# Side-chain substitutions in a minibinder against a Treponema pedis methyltransferase

The starting design is a helical minibinder of 90 residues that lays its first two helices against a class I SAM-dependent methyltransferase from Treponema pedis.

Target sequence, possibly a single domain: MYDIIAKNYSEIFPVDNGFSESIYKYYQEKNIKPQNIRILDVGCAVGDLSLKLSGYGFNIVGIDLSESMLAIAKSKICGQSNLKFEKLNMLDIQKLGKFDIVICFGNTVSHLKNEKEIEDFFIAVYNILNADGIFY

Starting design: GEEELEELEERIFETAERQFELFLLYARTGLENGIMDESDIRVHFEPAMEIYYLEYGGDPDLKEAVEEYMEEFEEEFEEFLEEVREEREQ

The predicted pose of the binder on its target:
């Protein structure tokens, strides 16, 4: 009992682990191959979520403003061509082309200065999403 | 233990509520700027709910709570759309 709970605890309850797998399952049920899906990780920090998503075969762009966080994130790339990290202001994401998913966990939005910047960000997100794209 | 599981469950649901609130703000922005209509918002909402269910709804310890939260999110979503509709009629 305890060993099963402890194993499931580390696999199930860190939200990052379950989230990437659920995205994979979502597209798998629709017979869409991950290599046809492009994902933007806004505020990627040290790149843990982006790395997990790239492991499923998704094409990932992770962005952050922190040079030190990005240095750590880039150090985790082991030759895979489907993962990259860039220093980019979230208000400038239209420079990156189109995406099928844009991920922005709540703390990242708090870095915007005012309601106008938040609106500008959301409009930019809408404009870079492909048809039926997901903002999560 | 059980206390650690309850704390993790609480963080999971708080995270879901936070992302749902962020989605509603995104939806309001799209509606108010005339770039989305209600059918567009529903198309964006349904996949997010499906992903949430895939993440947690398969766990037998969480399934009932997740389904109750999904119903609450769906009700809040419909109330949100009605609120925005009423504001636009004024």
């Amino acid at each position: 009992m305890y060993d099963i709970i402890a194993k499931n605890y580390s696999e199930i309850f860190p939200v990052d682990n379950g989230f990437s797998e659920s995205i994979y399952k979502y597209y798998q049920e629709k017979n869409i191959k991950p290599q046809n899906i492009r994902i933007l990780d806004v505020g990627c920090a040290v790149g843990d979520l982006s790395l997990k998503l790239s492991g499923y075969g998704f094409n990932i762009v992770g962005i952050d403003l922190s040079e030190s966080m990005l240095a750590i994130a880039k150090s985790k790339i082991c030759g895979q061509s489907n993962l990259k990290f860039e220093k980019l202001n979230m208000l400038d994401i239209q420079k990156l082309g189109k995406f099928d998913i844009v991920i922005c966990f709540g703390n990242t939005v708090s870095h915007l200065k005012n309601e106008k910047e938040i609106e500008d960000f959301f409009i930019a997100v809408y404009n870079i999403l492909n048809a039926d794209g997901i903002f999560y | 233990g059980e206390e650690e599981l309850e704390e993790l469950e609480e963080r999971i649901f708080e995270t879901a509520e936070r992302q749902f609130e962020l989605f509603l703000l995104y939806a309001r922005t799209g509606l108010e700027n005339g770039i989305m209509d209600e059918s567009d918002i529903r198309v964006h909402f349904e996949p997010a709910m499906e992903i949430y269910y895939l993440e947690y709804g398969g766990d037998p310890d969480l399934k009932e709570a997740v389904e109750e939260y999904m119903e609450e999110f769906e009700e809040e979503f419909e109330e949100f759309l009605e609120e925005v509709r009423e504001e636009r009629e004024q």

All structures here are computer models, and all binding effects are predicted from them rather than measured.

On binder helix 1, L22, L25, Y26 and T29 cover a largely hydrophobic target patch that includes V109, F122, V125, Y126 and F135. Binder Q19 hydrogen-bonds to the backbone of target C104 and G106, while binder L8 and I12 meet target F13. The following loop rests I35 and M36 against target Y126. On helix 2, binder P47, A48, I51 and L54 cover a second patch around target F19, I23, Y26 and Y136. Each mutant is made from, and compared with, the best design so far, called the incumbent.

## L22F

L22F in helix 1 gives a poorer predicted binder. Phenylalanine meets target V109, F122 and F135 just as leucine does, but binder Q19 loses its hydrogen bond to target C104. The larger ring may nudge the helix out of place.

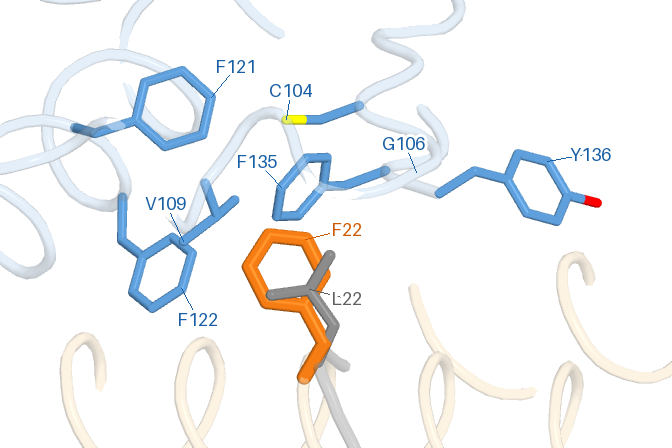
L22F near target V109, F122 and F135, with the old side chain gray, the new one orange and target residues blue. These views use one predicted model apiece and draw its polar contacts as dashes; the description keeps to bonds found in a majority of the models.

## I51W

With I51W in helix 2, predicted affinity decreases sharply. Isoleucine nestles among target F19, I23, Y26 and Y136, whereas the tryptophan mutant cannot be placed reliably. The indole is probably too large for this space.

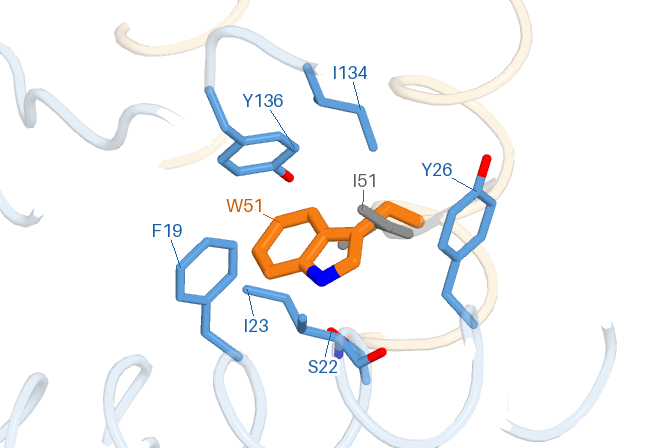
I51W laid onto the earlier design's pose, among target F19, I23, Y26 and Y136.

## A48G+I51M

A48G+I51M underperforms badly in silico. Glycine gives up most of alanine's contact with target Y136, and methionine keeps target I23, Y26 and Y136 but loses F19. The bond from binder Q19 to target C104 also disappears. Looser packing and a more flexible helix 2 are plausible causes, though the two substitutions cannot be separated.

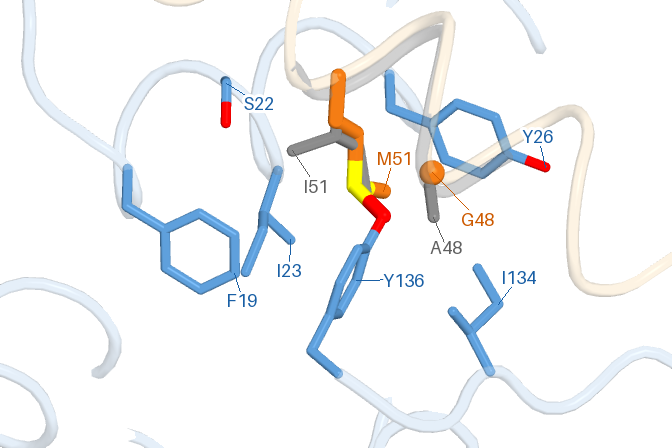
A48G+I51M beside target F19, I23, Y26 and Y136.

## V43R+E55Q

V43R+E55Q is a better predicted binder and becomes the incumbent. In helix 2, position 43 only grazes target D132 before and after, and Q55 stays against target G18 and F19 without glutamate's hydrogen bond to the F19 backbone. A close approach of like charges, binder E32 and target E119, also disappears. Making this acidic binder less negative may help, but neither substitution is tested alone.

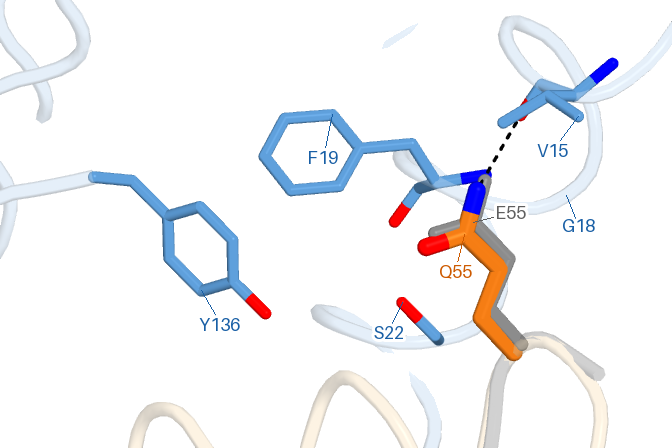
E55Q beside target G18, F19 and S22.

## M36L

Predicted affinity decreases with the loop substitution M36L. Both side chains lie against target Y126, so the contacts leave the loss unexplained. Flexible methionine may simply follow the ring more closely than branched leucine.

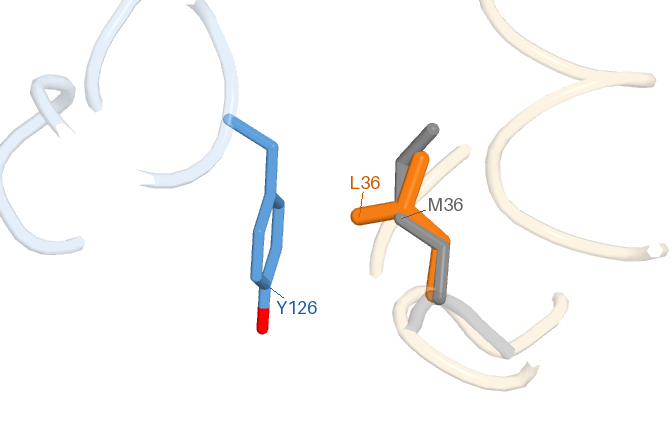
M36L beside target Y126.

## Y52F

Y52F in helix 2 leaves predicted affinity about the same and is not retained. Tyrosine takes part in a backbone hydrogen bond with target Y136, which phenylalanine merely brushes. That bond appears to contribute little.

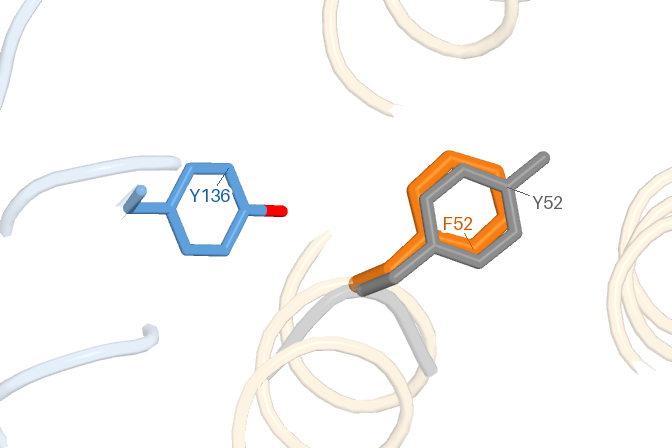
Y52F beside target Y136.

## F23L+Y26K

F23L+Y26K, both in helix 1, is a far poorer predicted binder. Lysine keeps target F122 and F135 and gains a backbone hydrogen bond with Y126, but surrenders tyrosine's packing against V125 and Y126. Position 23 loses its faint contact with target F135, and binder L22 leaves its patch altogether. New contacts along helix 2 do not compensate. A charge on this hydrophobic surface is a likely cause, although F23L may contribute.

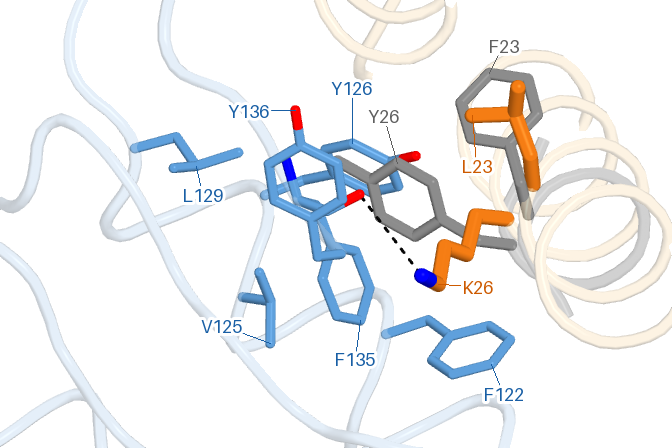
F23L+Y26K near target F122, V125, Y126 and F135.

## E14Q+Y26F+T29L

The helix 1 mutant E14Q+Y26F+T29L underperforms in silico. Position 14 has no stable target contact in either form. Binder F26 preserves tyrosine's contacts with target F122, V125, Y126 and F135, and L29 preserves threonine's with target E119 and F122. The contacts thus offer no explanation, though leucine may be a less suitable neighbour for charged E119.

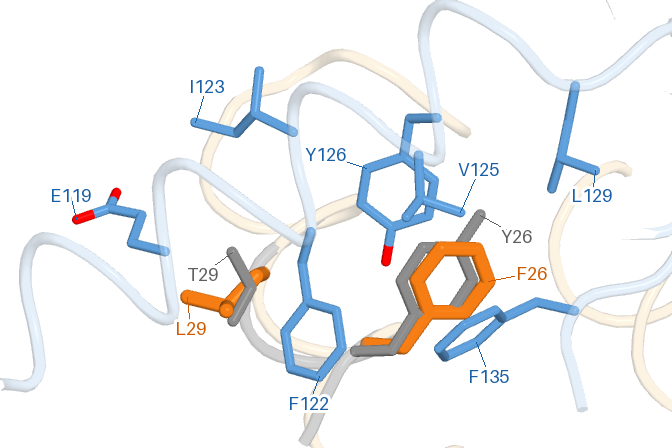
Y26F+T29L near target E119, F122, V125 and Y126.

## T15E+R18M+Y26F

Predicted affinity increases with T15E+R18M+Y26F, and all three substitutions are carried forward. Positions 15 and 18 make no lasting target contact before or after. Binder F26 keeps the aromatic packing and adds a backbone hydrogen bond with target Y126, while binder I35 loses its own such bond and T29 leaves target E119. Because Y26F also occurs in the preceding, poorer mutant, the gain cannot be assigned to it alone.

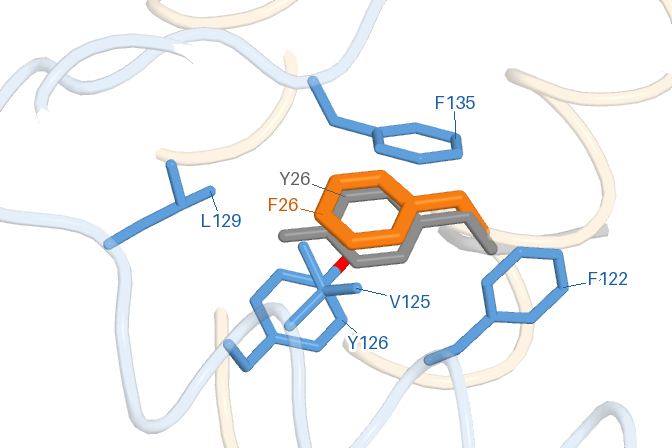
Y26F among target F122, V125, Y126 and F135.

## F26N

F26N makes a much poorer predicted binder. The ring that spans target F122, V125, Y126 and F135 gives way to a small polar amide, and no dependable binding pose emerges. This single substitution suggests that the site needs a large nonpolar surface.

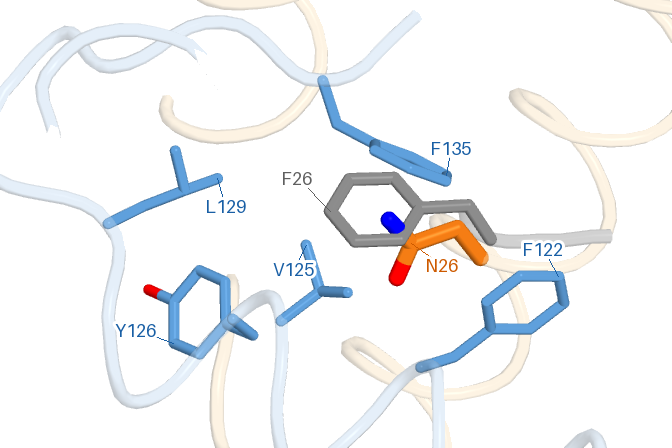
F26N with target F122, V125, Y126 and F135.

## F26I+Y56K

For F26I+Y56K, predicted affinity decreases steeply. In the incumbent, F26 covers the patch around target F122, whereas Y56 in helix 2 only skims target N17. The mutant's placement is uncertain. Loss of the F26 ring is the likelier cause, which would mean that hydrophobicity alone is insufficient, but Y56K cannot be excluded.

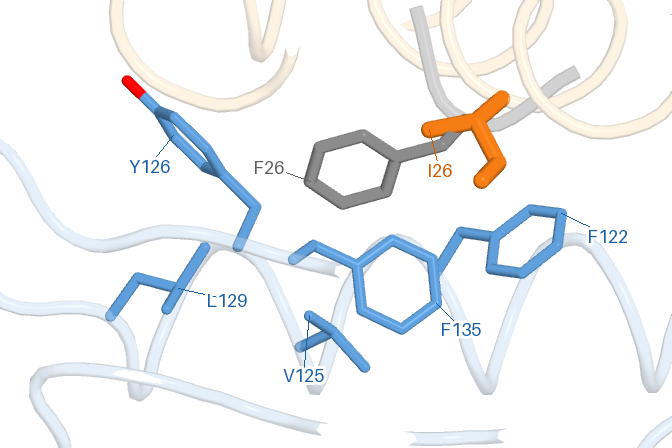
F26I with target F122, V125, Y126 and F135.

## G30W+R43N+H44L

G30W+R43N+H44L underperforms by a wide margin in silico. Where glycine in helix 1 hardly reaches target Y126, tryptophan presses against F122 and V125 and hydrogen-bonds to the F122 backbone. The pose shifts, however: binder L22 loses target F135, and binder F26 loses target V125 and its bond with Y126. In helix 2, N43 lacks the salt bridge to target D132 that R43 forms in this incumbent, and L44 lacks histidine's hydrogen bond to target G133. Both crowding and lost polar contacts may matter.

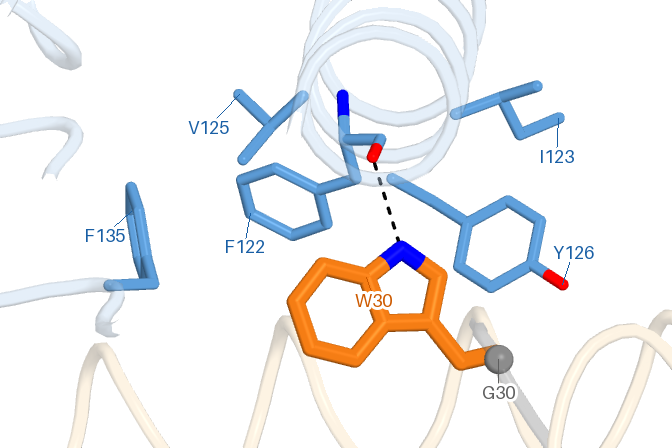
G30W near target F122, V125 and Y126.

## R11K+N33S+Q55R

R11K+N33S+Q55R performs on a par with the incumbent in silico and is set aside. Position 11 remains without a steady partner. Binder S33 loses asparagine's hydrogen bond to target E119, and R55 keeps target G18 and F19 but loses the packing and hydrogen bond that Q55 makes with N17 in this incumbent. These polar contacts seem dispensable, unless opposing effects cancel.

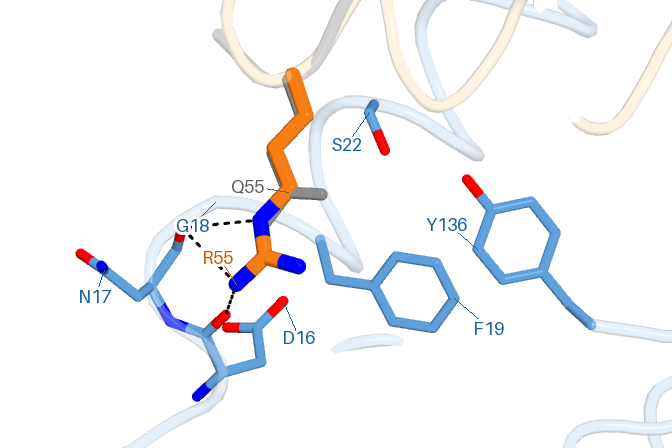
Q55R near target N17, G18 and F19.

## L22F+L54F

L22F+L54F is a poorer predicted binder. This time F22 abandons target V109, F122 and F135 for G106. In helix 2, F54 retains target S22, K25 and Y26 and adds E29, while binder Q55 loses its bond to target N17. The result agrees with L22F alone and says little about L54F.

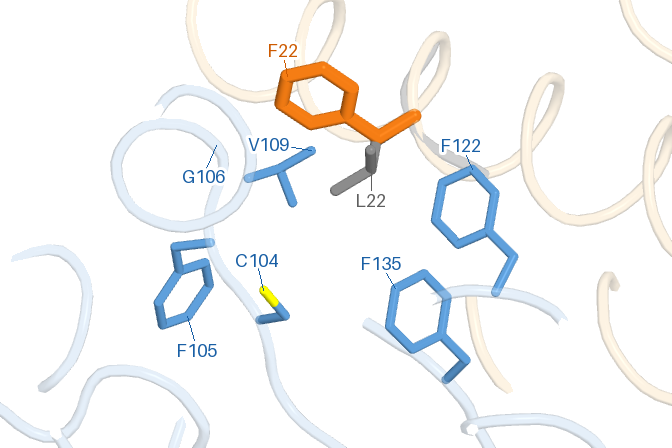
L22F near target G106, V109, F122 and F135.

## I41L+L54D+Y56H

Predicted affinity decreases when helix 2 carries I41L+L54D+Y56H. Positions 41 and 56 remain in marginal contact with target Y126 and N17, respectively. Binder D54 stays against target S22 and hydrogen-bonds to it, but loses leucine's contacts with target K25 and Y26. Binder Q55 also gains a backbone hydrogen bond with S22. The new bonds probably fail to repay the lost nonpolar packing.

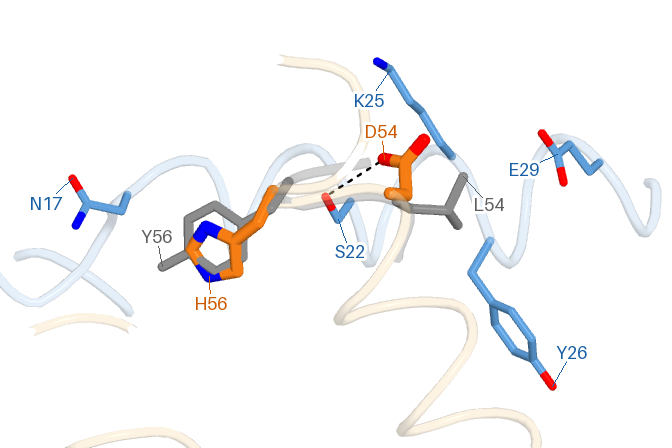
L54D+Y56H near target N17, S22, K25 and Y26.

## I12W+G30Y

I12W+G30Y in helix 1 yields a far poorer predicted binder. In the incumbent, I12 has no stable target contact and G30 lies just within reach of target Y126; the mutant finds no trustworthy pose. Both mutants with a large ring at position 30 fare badly, suggesting limited room, though neither isolates that change.

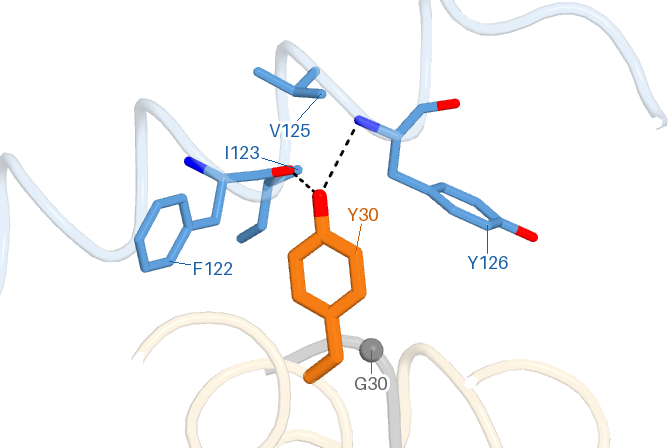
G30Y with target F122, I123, V125 and Y126.

## E14D

With E14D, predicted affinity is essentially unchanged, and the incumbent stays. Neither acid engages the target steadily from this helix 1 position, and the charge is conserved.

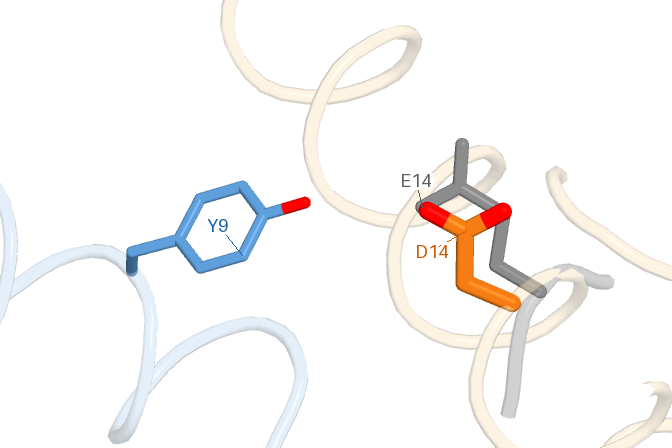
E14D with target Y9.

## F26Y+I35M+Y69F

F26Y+I35M+Y69F roughly matches the incumbent in silico and is not adopted. Binder Y26 covers the same patch as phenylalanine but lacks the backbone hydrogen bond with target Y126. In the loop, M35 gains such a bond and reaches target I123, and binder T29 regains target E119. Position 69 in helix 3 has no steady contact either way. Both rings therefore appear acceptable at position 26.

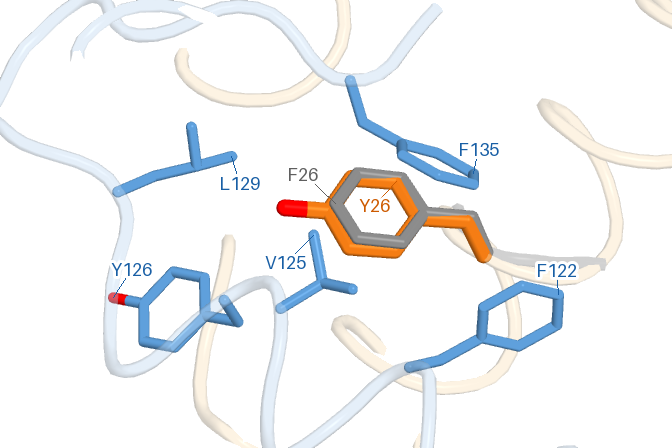
F26Y among target F122, V125, Y126 and F135.

## H44Q

H44Q outperforms the incumbent in silico and replaces it. From helix 2, glutamine hydrogen-bonds to the backbone of target G133 just as histidine does, so the contacts do not account for the gain. The more flexible amide may form that bond with better geometry.

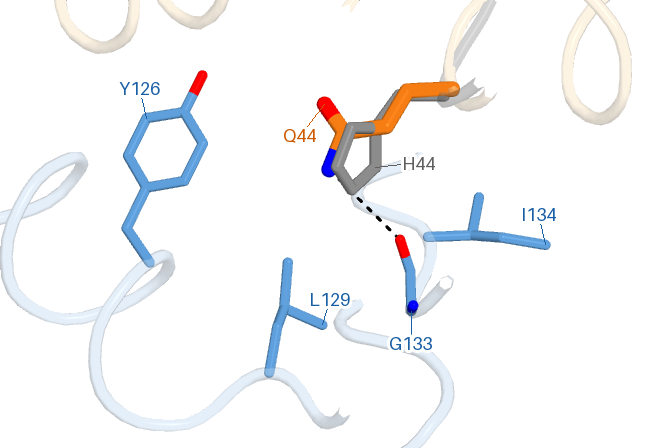
H44Q near target L129, G133 and I134.

## T15E+R18M+Y26F+V43R+H44Q+E55Q

The best design overall combines these six substitutions. It is a far better predicted binder than the starting design, and its interface is modelled with confidence.

Final design: GEEELEELEERIFEEAEMQFELFLLFARTGLENGIMDESDIRRQFEPAMEIYYLQYGGDPDLKEAVEEYMEEFEEEFEEFLEEVREEREQ

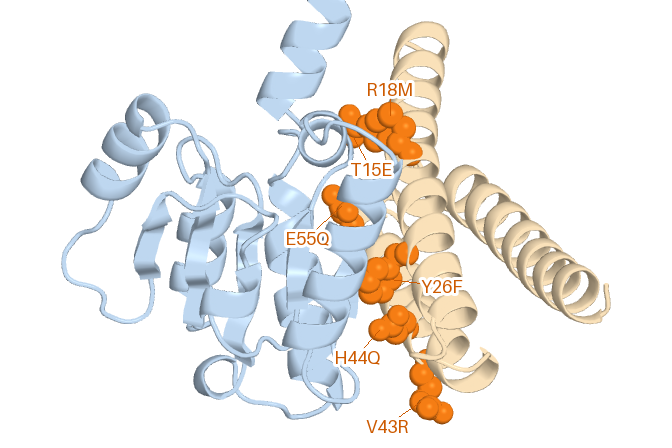
The final complex, with the target pale blue, the binder pale orange and side chains that differ from the start as orange spheres.

## What the target asks of a binder

On helix 1, the predictions favor an aromatic ring, phenylalanine or tyrosine, at binder position 26 against target F122, V125, Y126 and F135. Beside it they favor leucine over phenylalanine at 22, and in the loop methionine over leucine at 36. On helix 2, they favor isoleucine at 51 among target F19, I23, Y26 and Y136, probably supported by alanine at 48 and a nonpolar side chain such as leucine at 54.

Polar side chains suit the places where target backbone is available. Glutamine at binder position 44 bonds to target G133 and is the only gain traced to a single substitution, while binder Q19, never varied, bonds to target C104 and G106. The other retained substitutions are supported only as groups.

The predictions disfavor added bulk at binder positions 22 and 51, and probably at 30, as well as small polar or charged side chains at 26 and probably an acid at 54. Extra hydrogen bonds do not rescue the mutants that lose hydrophobic packing, so the models favor first preserving a close fit on both patches and then refining the polar contacts around them.